The starting design is an antibody Fv modelled against the helical face of a ribbon-helix-helix domain antitoxin protein from Capnocytophaga.

Target sequence: MLLEEEFEKALSLKEEPKSSLLMIDLVLLARSENISDKEIKATLRHLFVKYYEEGNNNNGESRDKADKIADLLDAIEYDRV

Starting design: VH: QVQLVQSGAEVKKPGASVKVSCKASGYTFTSYGMSWVRQAPGQGLEWMGVIYTGGSTKYAQKLQGRVTMTTDTSTSTAYMELRSLRSDDTAVYYCARRPNGILDVWGQGTTVTVSS VL: DIQMTQSPSSLSASVGDRVTITCRASEDISEYLSWYQQKPGKAPKLLIYALGVLATGVPSRFSGSGSGTDFTLTISSLQPEDFATYYCQQDLDPITFGQGTKLEIK

This is the structural model for those sequences.
Amino acid sequence: MLLEEEFEKALSLKEEPKSSLLMIDLVLLARSENISDKEIKATLRHLFVKYYEEGNNNNGESRDKADKIADLLDAIEYDRV
Amino acid sequence: QVQLVQSGAEVKKPGASVKVSCKASGYTFTSYGMSWVRQAPGQGLEWMGVIYTGGSTKYAQKLQGRVTMTTDTSTSTAYMELRSLRSDDTAVYYCARRPNGILDVWGQGTTVTVSS
Amino acid sequence: DIQMTQSPSSLSASVGDRVTITCRASEDISEYLSWYQQKPGKAPKLLIYALGVLATGVPSRFSGSGSGTDFTLTISSLQPEDFATYYCQQDLDPITFGQGTKLEIK
Repeated sequence: MLLEEEFEKALSLKEEPKSSLLMIDLVLLARSENISDKEIKATLRHLFVKYYEEGNNNNGESRDKADKIADLLDAIEYDRV
Repeated sequence: QVQLVQSGAEVKKPGASVKVSCKASGYTFTSYGMSWVRQAPGQGLEWMGVIYTGGSTKYAQKLQGRVTMTTDTSTSTAYMELRSLRSDDTAVYYCARRPNGILDVWGQGTTVTVSS
Repeated sequence: DIQMTQSPSSLSASVGDRVTITCRASEDISEYLSWYQQKPGKAPKLLIYALGVLATGVPSRFSGSGSGTDFTLTISSLQPEDFATYYCQQDLDPITFGQGTKLEIK
């Protein structure tokens, strides 16, 4: 599975909570395929840095994506996901 | 614009507690964790801990048992309480917004002086 | 905990100089490295995150480089406003900072 590509597809969905729930489902699916949390977090971090930088250049859609990824990374880190 | 505004300076005696507030504005408060960092006079930066978006916390091992970090999402305010104060807790205390371990926006700092 | 060691502890340089500050991690931290600038009496300010990405409003004379355990902050042409203390930070859990490097302008 191309994990980064699947996260990008989930982030492109405008409908909440559908987008955020799909992001969580992708984390669970990646784990079931023996992708480590280290690799999952690195993939999300790469996407976070991309959208965080774009959001700082007056891109509101990218800011919303960065916010979603940051929340998911925190959820993984403290074991809520 | 993202802003963190902290409560004012405190003077405390050893054995007391202090609770510093950090009011956030300009962003979705519930999307980012908050770290607390302190700096003793003439010293470097010392990470104290983090409160994550869901309310879970991690504290620096040195402070475990003496520190509590909380948030009030209705007022977009983070709090740090340090108990059983000692003279070596004298420092400037900062809150900092934490997008994935990056500390991108900092409060102005709160000076806490602990003296007998 | 991952230890961060900066060198030098302090340095003096002239306006226009190229300045480098190094930071070493006790284990591989990949690109999980940030740099902060702190001026006297002020809160720290994020300069660089994710190894080499400049924070908003940071002049292009600042750059970050390195890999794994060895990292460098470079100021290509030192300006008077660059007088400050600089900290590296790794953001793997738990967060730790370098001890700081004080940059003085001659």

All structures here are computed, and each effect comes from comparing predicted interfaces, with nothing measured. Heavy and light chain residues carry H: and L:, target residues have no prefix, and numbering is sequential along each chain.

The heavy chain covers an acidic stretch: H:Y32 hydrogen-bonds to D67, H:T53 to D71, and H:R98 forms salt bridges with D74 and E77. Nearby, H:N100 and L:D91 hold R45, while H:P99, L:A50 and L:Y49 rest against F48, V49 and Y52 respectively.

Would H:T28K/H:R98K be a step backward for this binder? Yes, predicted binding worsens sharply. H:T28 only grazes D67, whereas H:R98 in CDR-H3 bridges D74 and E77. The variant has no reliable pose. Lysine keeps the charge but may not span two carboxylates as arginine does, though either substitution could be responsible.

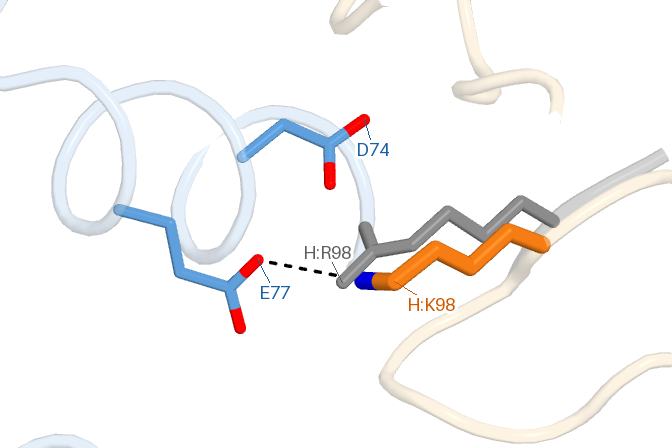
H:R98K beside D74 and E77, with the old side chain gray, the new one orange and target residues blue. Each close-up shows one of several predicted models, with close polar atoms joined by dashes; the description keeps to bonds found in a majority of the models.

Would you keep H:T53F/L:Y32M or drop it? Drop it; predicted binding suffers badly, and placement becomes uncertain. Phenylalanine cannot supply the hydrogen bond from H:T53 to D71, and methionine removes the ring lying against R45. Either loss might matter.

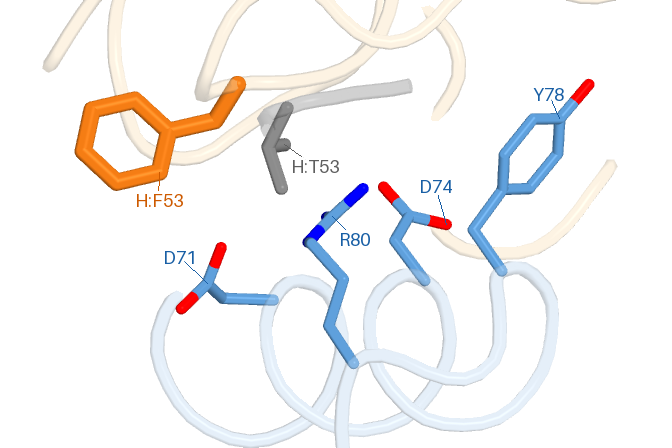
H:T53F with D71, D74, Y78 and R80.

How would you characterise the impact of H:G54D/H:R98L on the bound state? It is strongly destabilised in the model, with no dependable pose. H:G54 bonds to Y78 through its backbone. Adding an acid there while removing the arginine's salt bridges plausibly leaves the binder too negative for this surface.

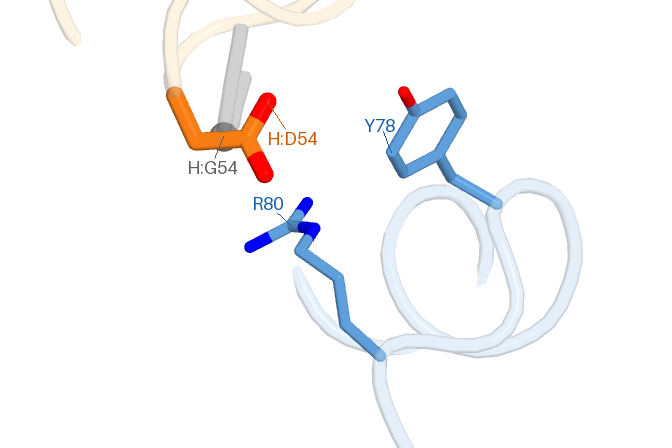
H:G54D with Y78 and R80.

Is H:S31D/H:R98Q likely to gain or lose affinity? It is predicted to lose. In CDR-H1, aspartate still touches D67, as serine did, but now sets like charges together. Glutamine makes no steady contact in place of the salt bridges, and H:Y32 stops packing on D67. Both substitutions look electrostatically unfavourable.

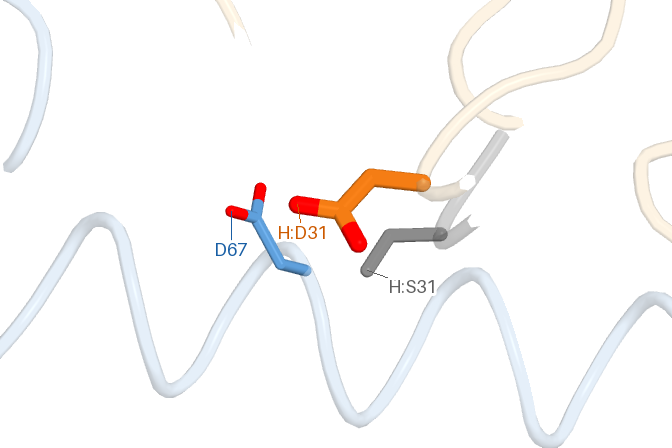
H:S31D beside D67.

Would L:E31V/L:V53L set the binder back? Yes, modelled binding worsens. Leucine rests on E53, which valine only brushed, but position L:31 loses its faint contact with R45. The L:D91 salt bridge and H:N100 backbone bond to R45 also disappear, suggesting that the hold on this arginine is disturbed.

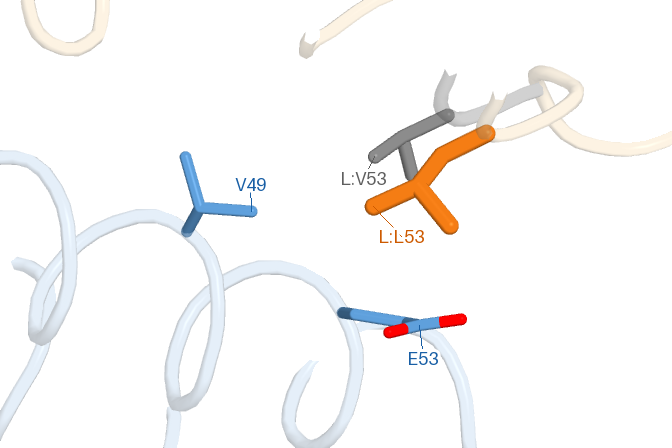
L:V53L with V49 and E53.

Should we keep H:R98L/H:P99H? Drop it; predicted binding falls steeply, and no convincing pose emerges. Leucine cannot pair with D74 or E77, and histidine replaces the proline against F48. Every design so far that replaces H:R98 fares worse, although none changes it alone.

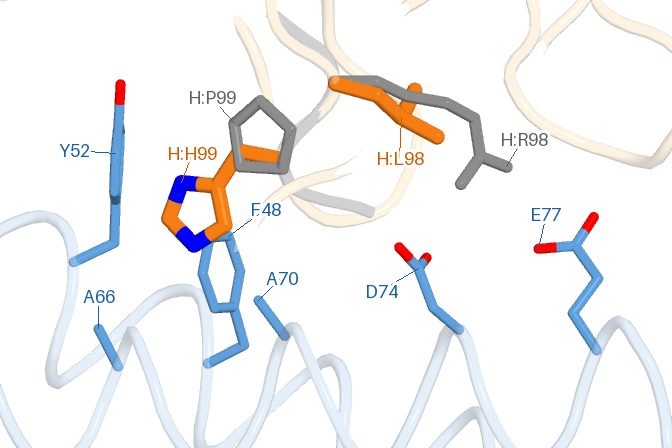
H:R98L/H:P99H laid onto the earlier pose, with F48, Y52, D74 and E77.

What does H:G54S/L:A55Q do to the bound state? It is predicted to stabilise it. In CDR-H2, serine both hydrogen-bonds to Y78 and packs against it, where glycine offered only a backbone bond. In CDR-L2, glutamine reaches Y52, which alanine did not engage. Either new polar side chain may help, and both carry forward in the best design so far.

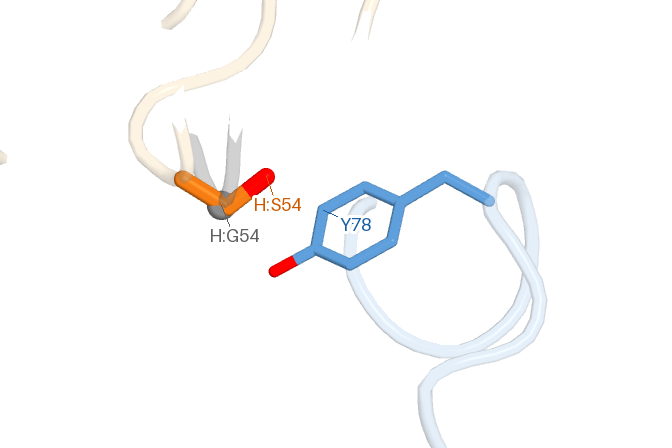
H:G54S beside Y78.

Does H:S31D/H:T53I stand to gain or lose affinity? It is expected to lose a great deal. Aspartate again faces the like charge of D67, isoleucine touches D71 without threonine's hydrogen bond, and H:S54 loses its bond to Y78. These carboxylates seem to prefer hydroxyl partners.

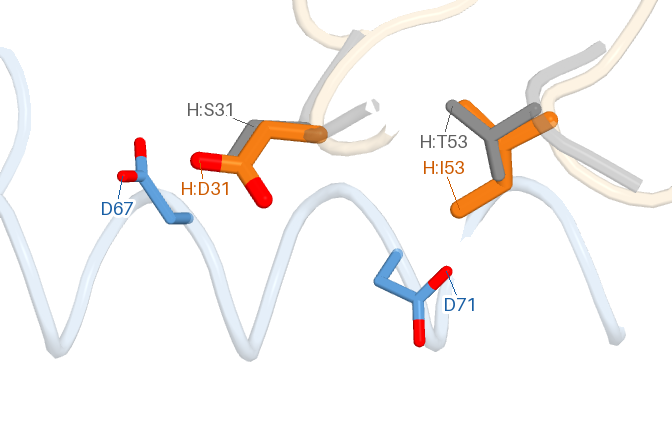
H:S31D/H:T53I with D67 and D71.

Would H:N100Y be a step backward? Yes, a large one in the prediction. Asparagine bonds to R45 through side chain and backbone while touching F48 and L73. Tyrosine merely packs on R45 and L73, and H:Y52 loses E77. This single substitution suggests that a bulky ring cannot replace the compact amide.

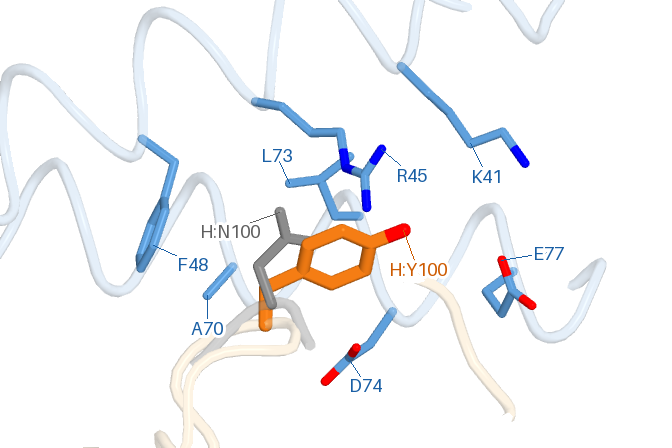
H:N100Y among R45, F48, L73 and E77.

Would you keep or drop H:S54V/L:A50Q? Drop it; computed binding suffers. Valine retains packing on Y78 but loses serine's hydrogen bond, while glutamine simply touches V49, as alanine did. Added light-chain contacts with V49, E53 and N56 apparently do not compensate.

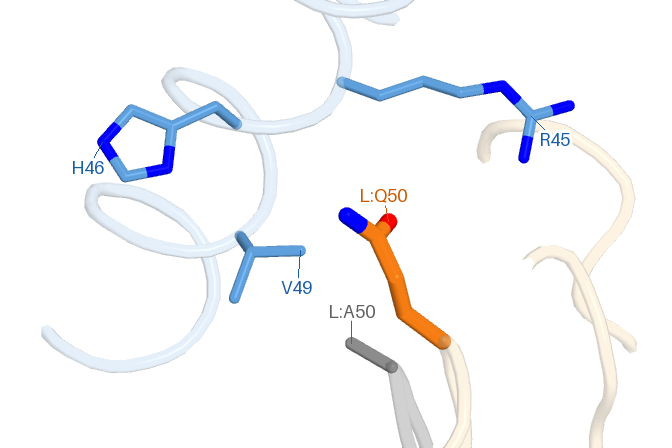
L:A50Q with R45, H46 and V49.

How does H:Y52K affect the bound state? It is severely destabilised in the model, leaving no trustworthy pose. This CDR-H2 tyrosine lies across D74, E77 and Y78 and hydrogen-bonds to E77. Lysine might seem suited to those acids, but the ring's broad surface evidently matters more than added charge.

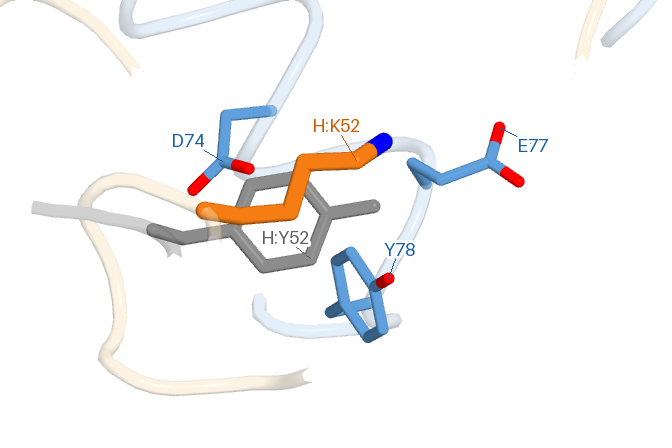
H:Y52K with D74, E77 and Y78.

Is H:P99I/H:N100K likely to raise or lower affinity? Predicted affinity drops sharply, and the binder cannot be placed reliably. Proline packs against F48 and Y52, and asparagine holds R45. Lysine could repel that arginine, while isoleucine could reshape the loop; their effects cannot be separated.

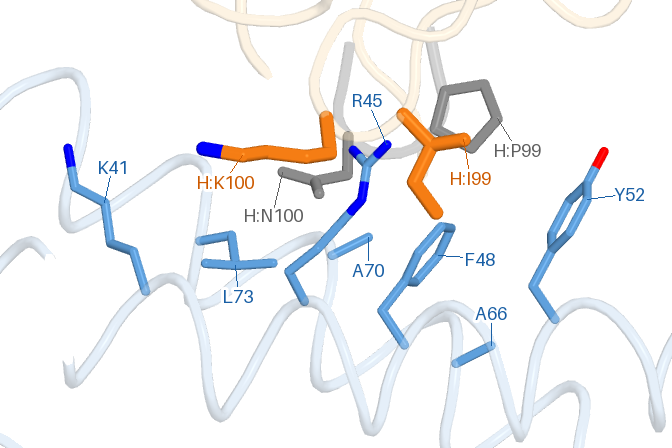
H:P99I/H:N100K laid onto the earlier pose, with R45, F48, Y52 and L73.

Would L:V53L alone be a step backward? No, the prediction is more like standing still. Leucine again meets E53, and L:E31 gains a salt bridge to R45, but H:I102 loses contact with that arginine. The substitution is not retained. Its neutrality points toward L:E31V in the earlier loss, although the background has since changed.

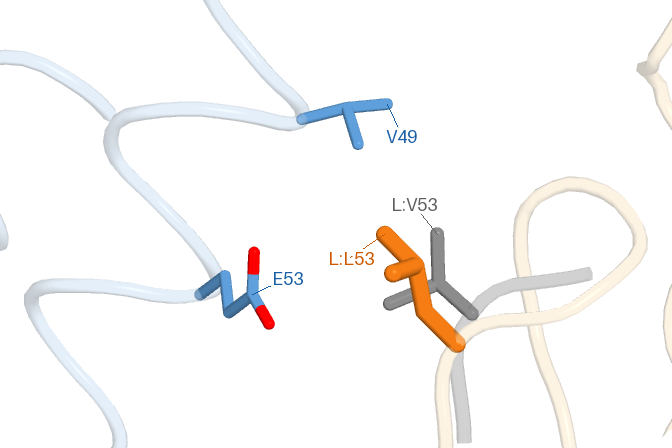
L:V53L beside V49 and E53.

Is H:P99Q one to keep or drop? Keep it; predicted binding improves. Glutamine preserves proline's packing on F48, exchanges Y52 for A70, and hydrogen-bonds to R63 and D67. Its amide can both accept and donate, which probably suits these oppositely charged partners. H:Y32 switches its bond from D67 to R63, and H:S31 gains one to D67. This becomes the best design so far.

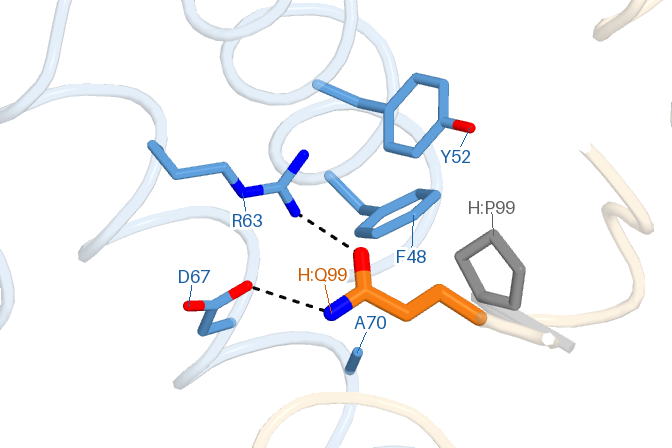
H:P99Q among F48, Y52, R63, D67 and A70.

How would you characterise the effect of H:I102Y? The modelled complex is greatly destabilised, and its pose is unresolved. Isoleucine in CDR-H3 now fits against F48 and Y52. Tyrosine is probably too large for the space beside those rings.

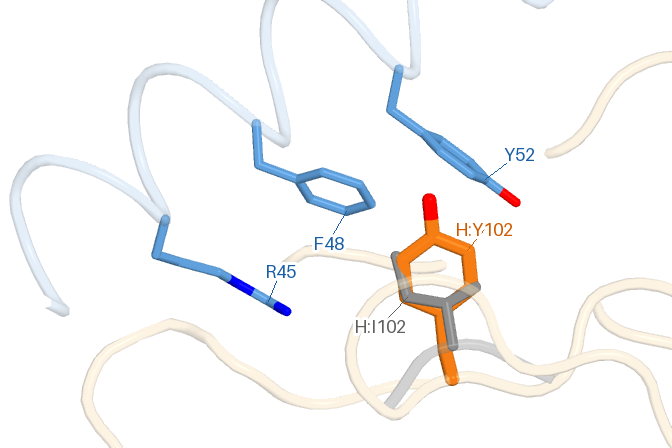
H:I102Y laid onto the earlier pose, with R45, F48 and Y52.

Should H:Y32W/L:E31D gain or lose affinity? It is predicted to gain. Tryptophan gives up tyrosine's hydrogen bond to R63 but lays its larger ring against R63 and Y52. In CDR-L1, the shorter aspartate keeps glutamate's salt bridge to R45 and adds a backbone hydrogen bond. L:Q55 also bonds to N56. Neither substitution can take sole credit, and both join the best design so far.

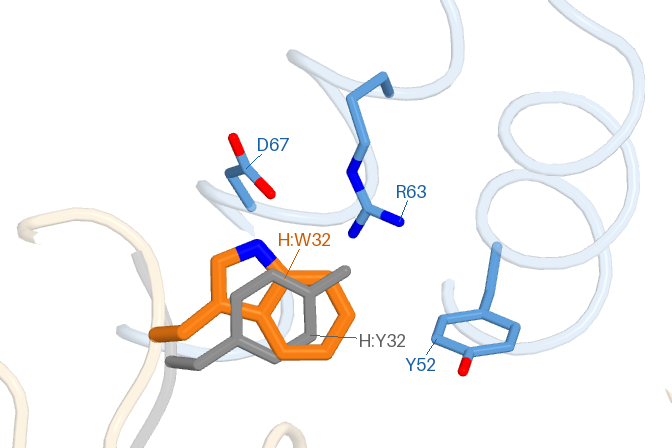
H:Y32W with Y52, R63 and D67.

Would L:Y49K/L:D91M be a step backward? Yes, predicted binding is far worse, with no credible pose. Lysine removes the framework ring resting on Y52, and methionine cannot form the CDR-L3 salt bridge to R45. Either could undermine the light chain's grip.

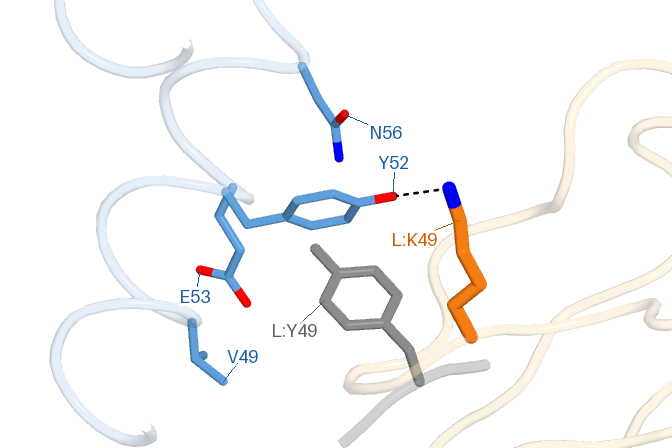
L:Y49K with V49, Y52, E53 and N56.

Would you keep H:N100S/L:A50L or drop it? Drop it; modelled binding suffers. Serine preserves the hydrogen bonds to R45 but loses F48, while leucine touches R45 as well as V49. Elsewhere, H:S54 and H:S56 lose their bonds to D79, and L:D31 loses its backbone bond to R45. Lost packing or crowding by leucine could be responsible.

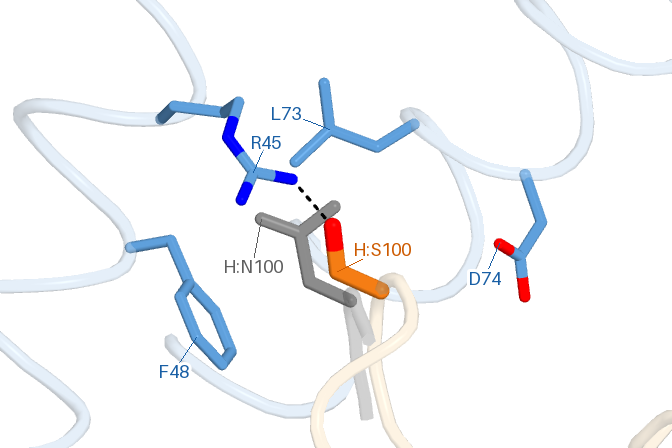
H:N100S with R45, F48, L73 and D74.

The best design overall carries H:Y32W/H:G54S/H:P99Q/L:E31D/L:A55Q. It has a confidently modelled interface and is predicted to bind far better than the start.

Final design: VH: QVQLVQSGAEVKKPGASVKVSCKASGYTFTSWGMSWVRQAPGQGLEWMGVIYTSGSTKYAQKLQGRVTMTTDTSTSTAYMELRSLRSDDTAVYYCARRQNGILDVWGQGTTVTVSS VL: DIQMTQSPSSLSASVGDRVTITCRASEDISDYLSWYQQKPGKAPKLLIYALGVLQTGVPSRFSGSGSGTDFTLTISSLQPEDFATYYCQQDLDPITFGQGTKLEIK

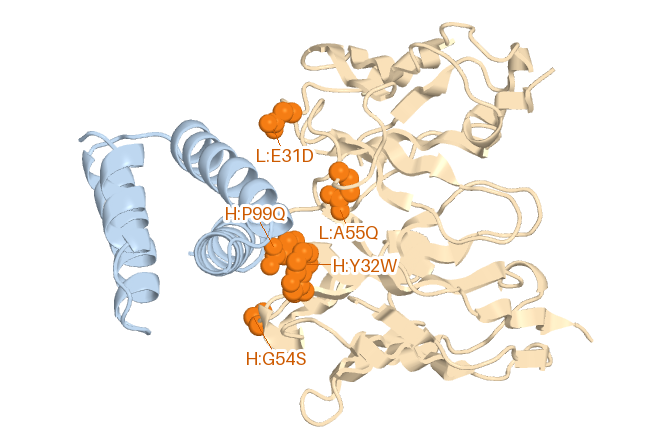
The whole final complex, with the target pale blue, the binder pale orange and side chains that differ from the start as orange spheres.

What, then, does this target want? The predictions favour surrounding R45 with acids at L:31 and L:91, asparagine at H:100 and a ring at L:32. Along the acidic stretch, they favour arginine at H:98 for D74, tyrosine at H:52 across D74 and Y78, and small hydroxyl side chains at H:31, H:53 and H:54 for D67, D71 and the Y78–D79 region. Glutamine at H:99 links R63 and D67, while glutamine at L:55 reaches Y52 or N56. Around F48 and Y52, they favour isoleucine at H:102 and aromatic rings at H:32 and L:49.

The predictions disfavour bulky rings at H:100 and H:102, and lysine in place of H:Y52. On the less certain evidence of paired substitutions, they also argue against acids facing the acidic stretch, replacing H:R98, enlarging L:A50, and trading hydrogen bonds or salt bridges for purely hydrophobic contact.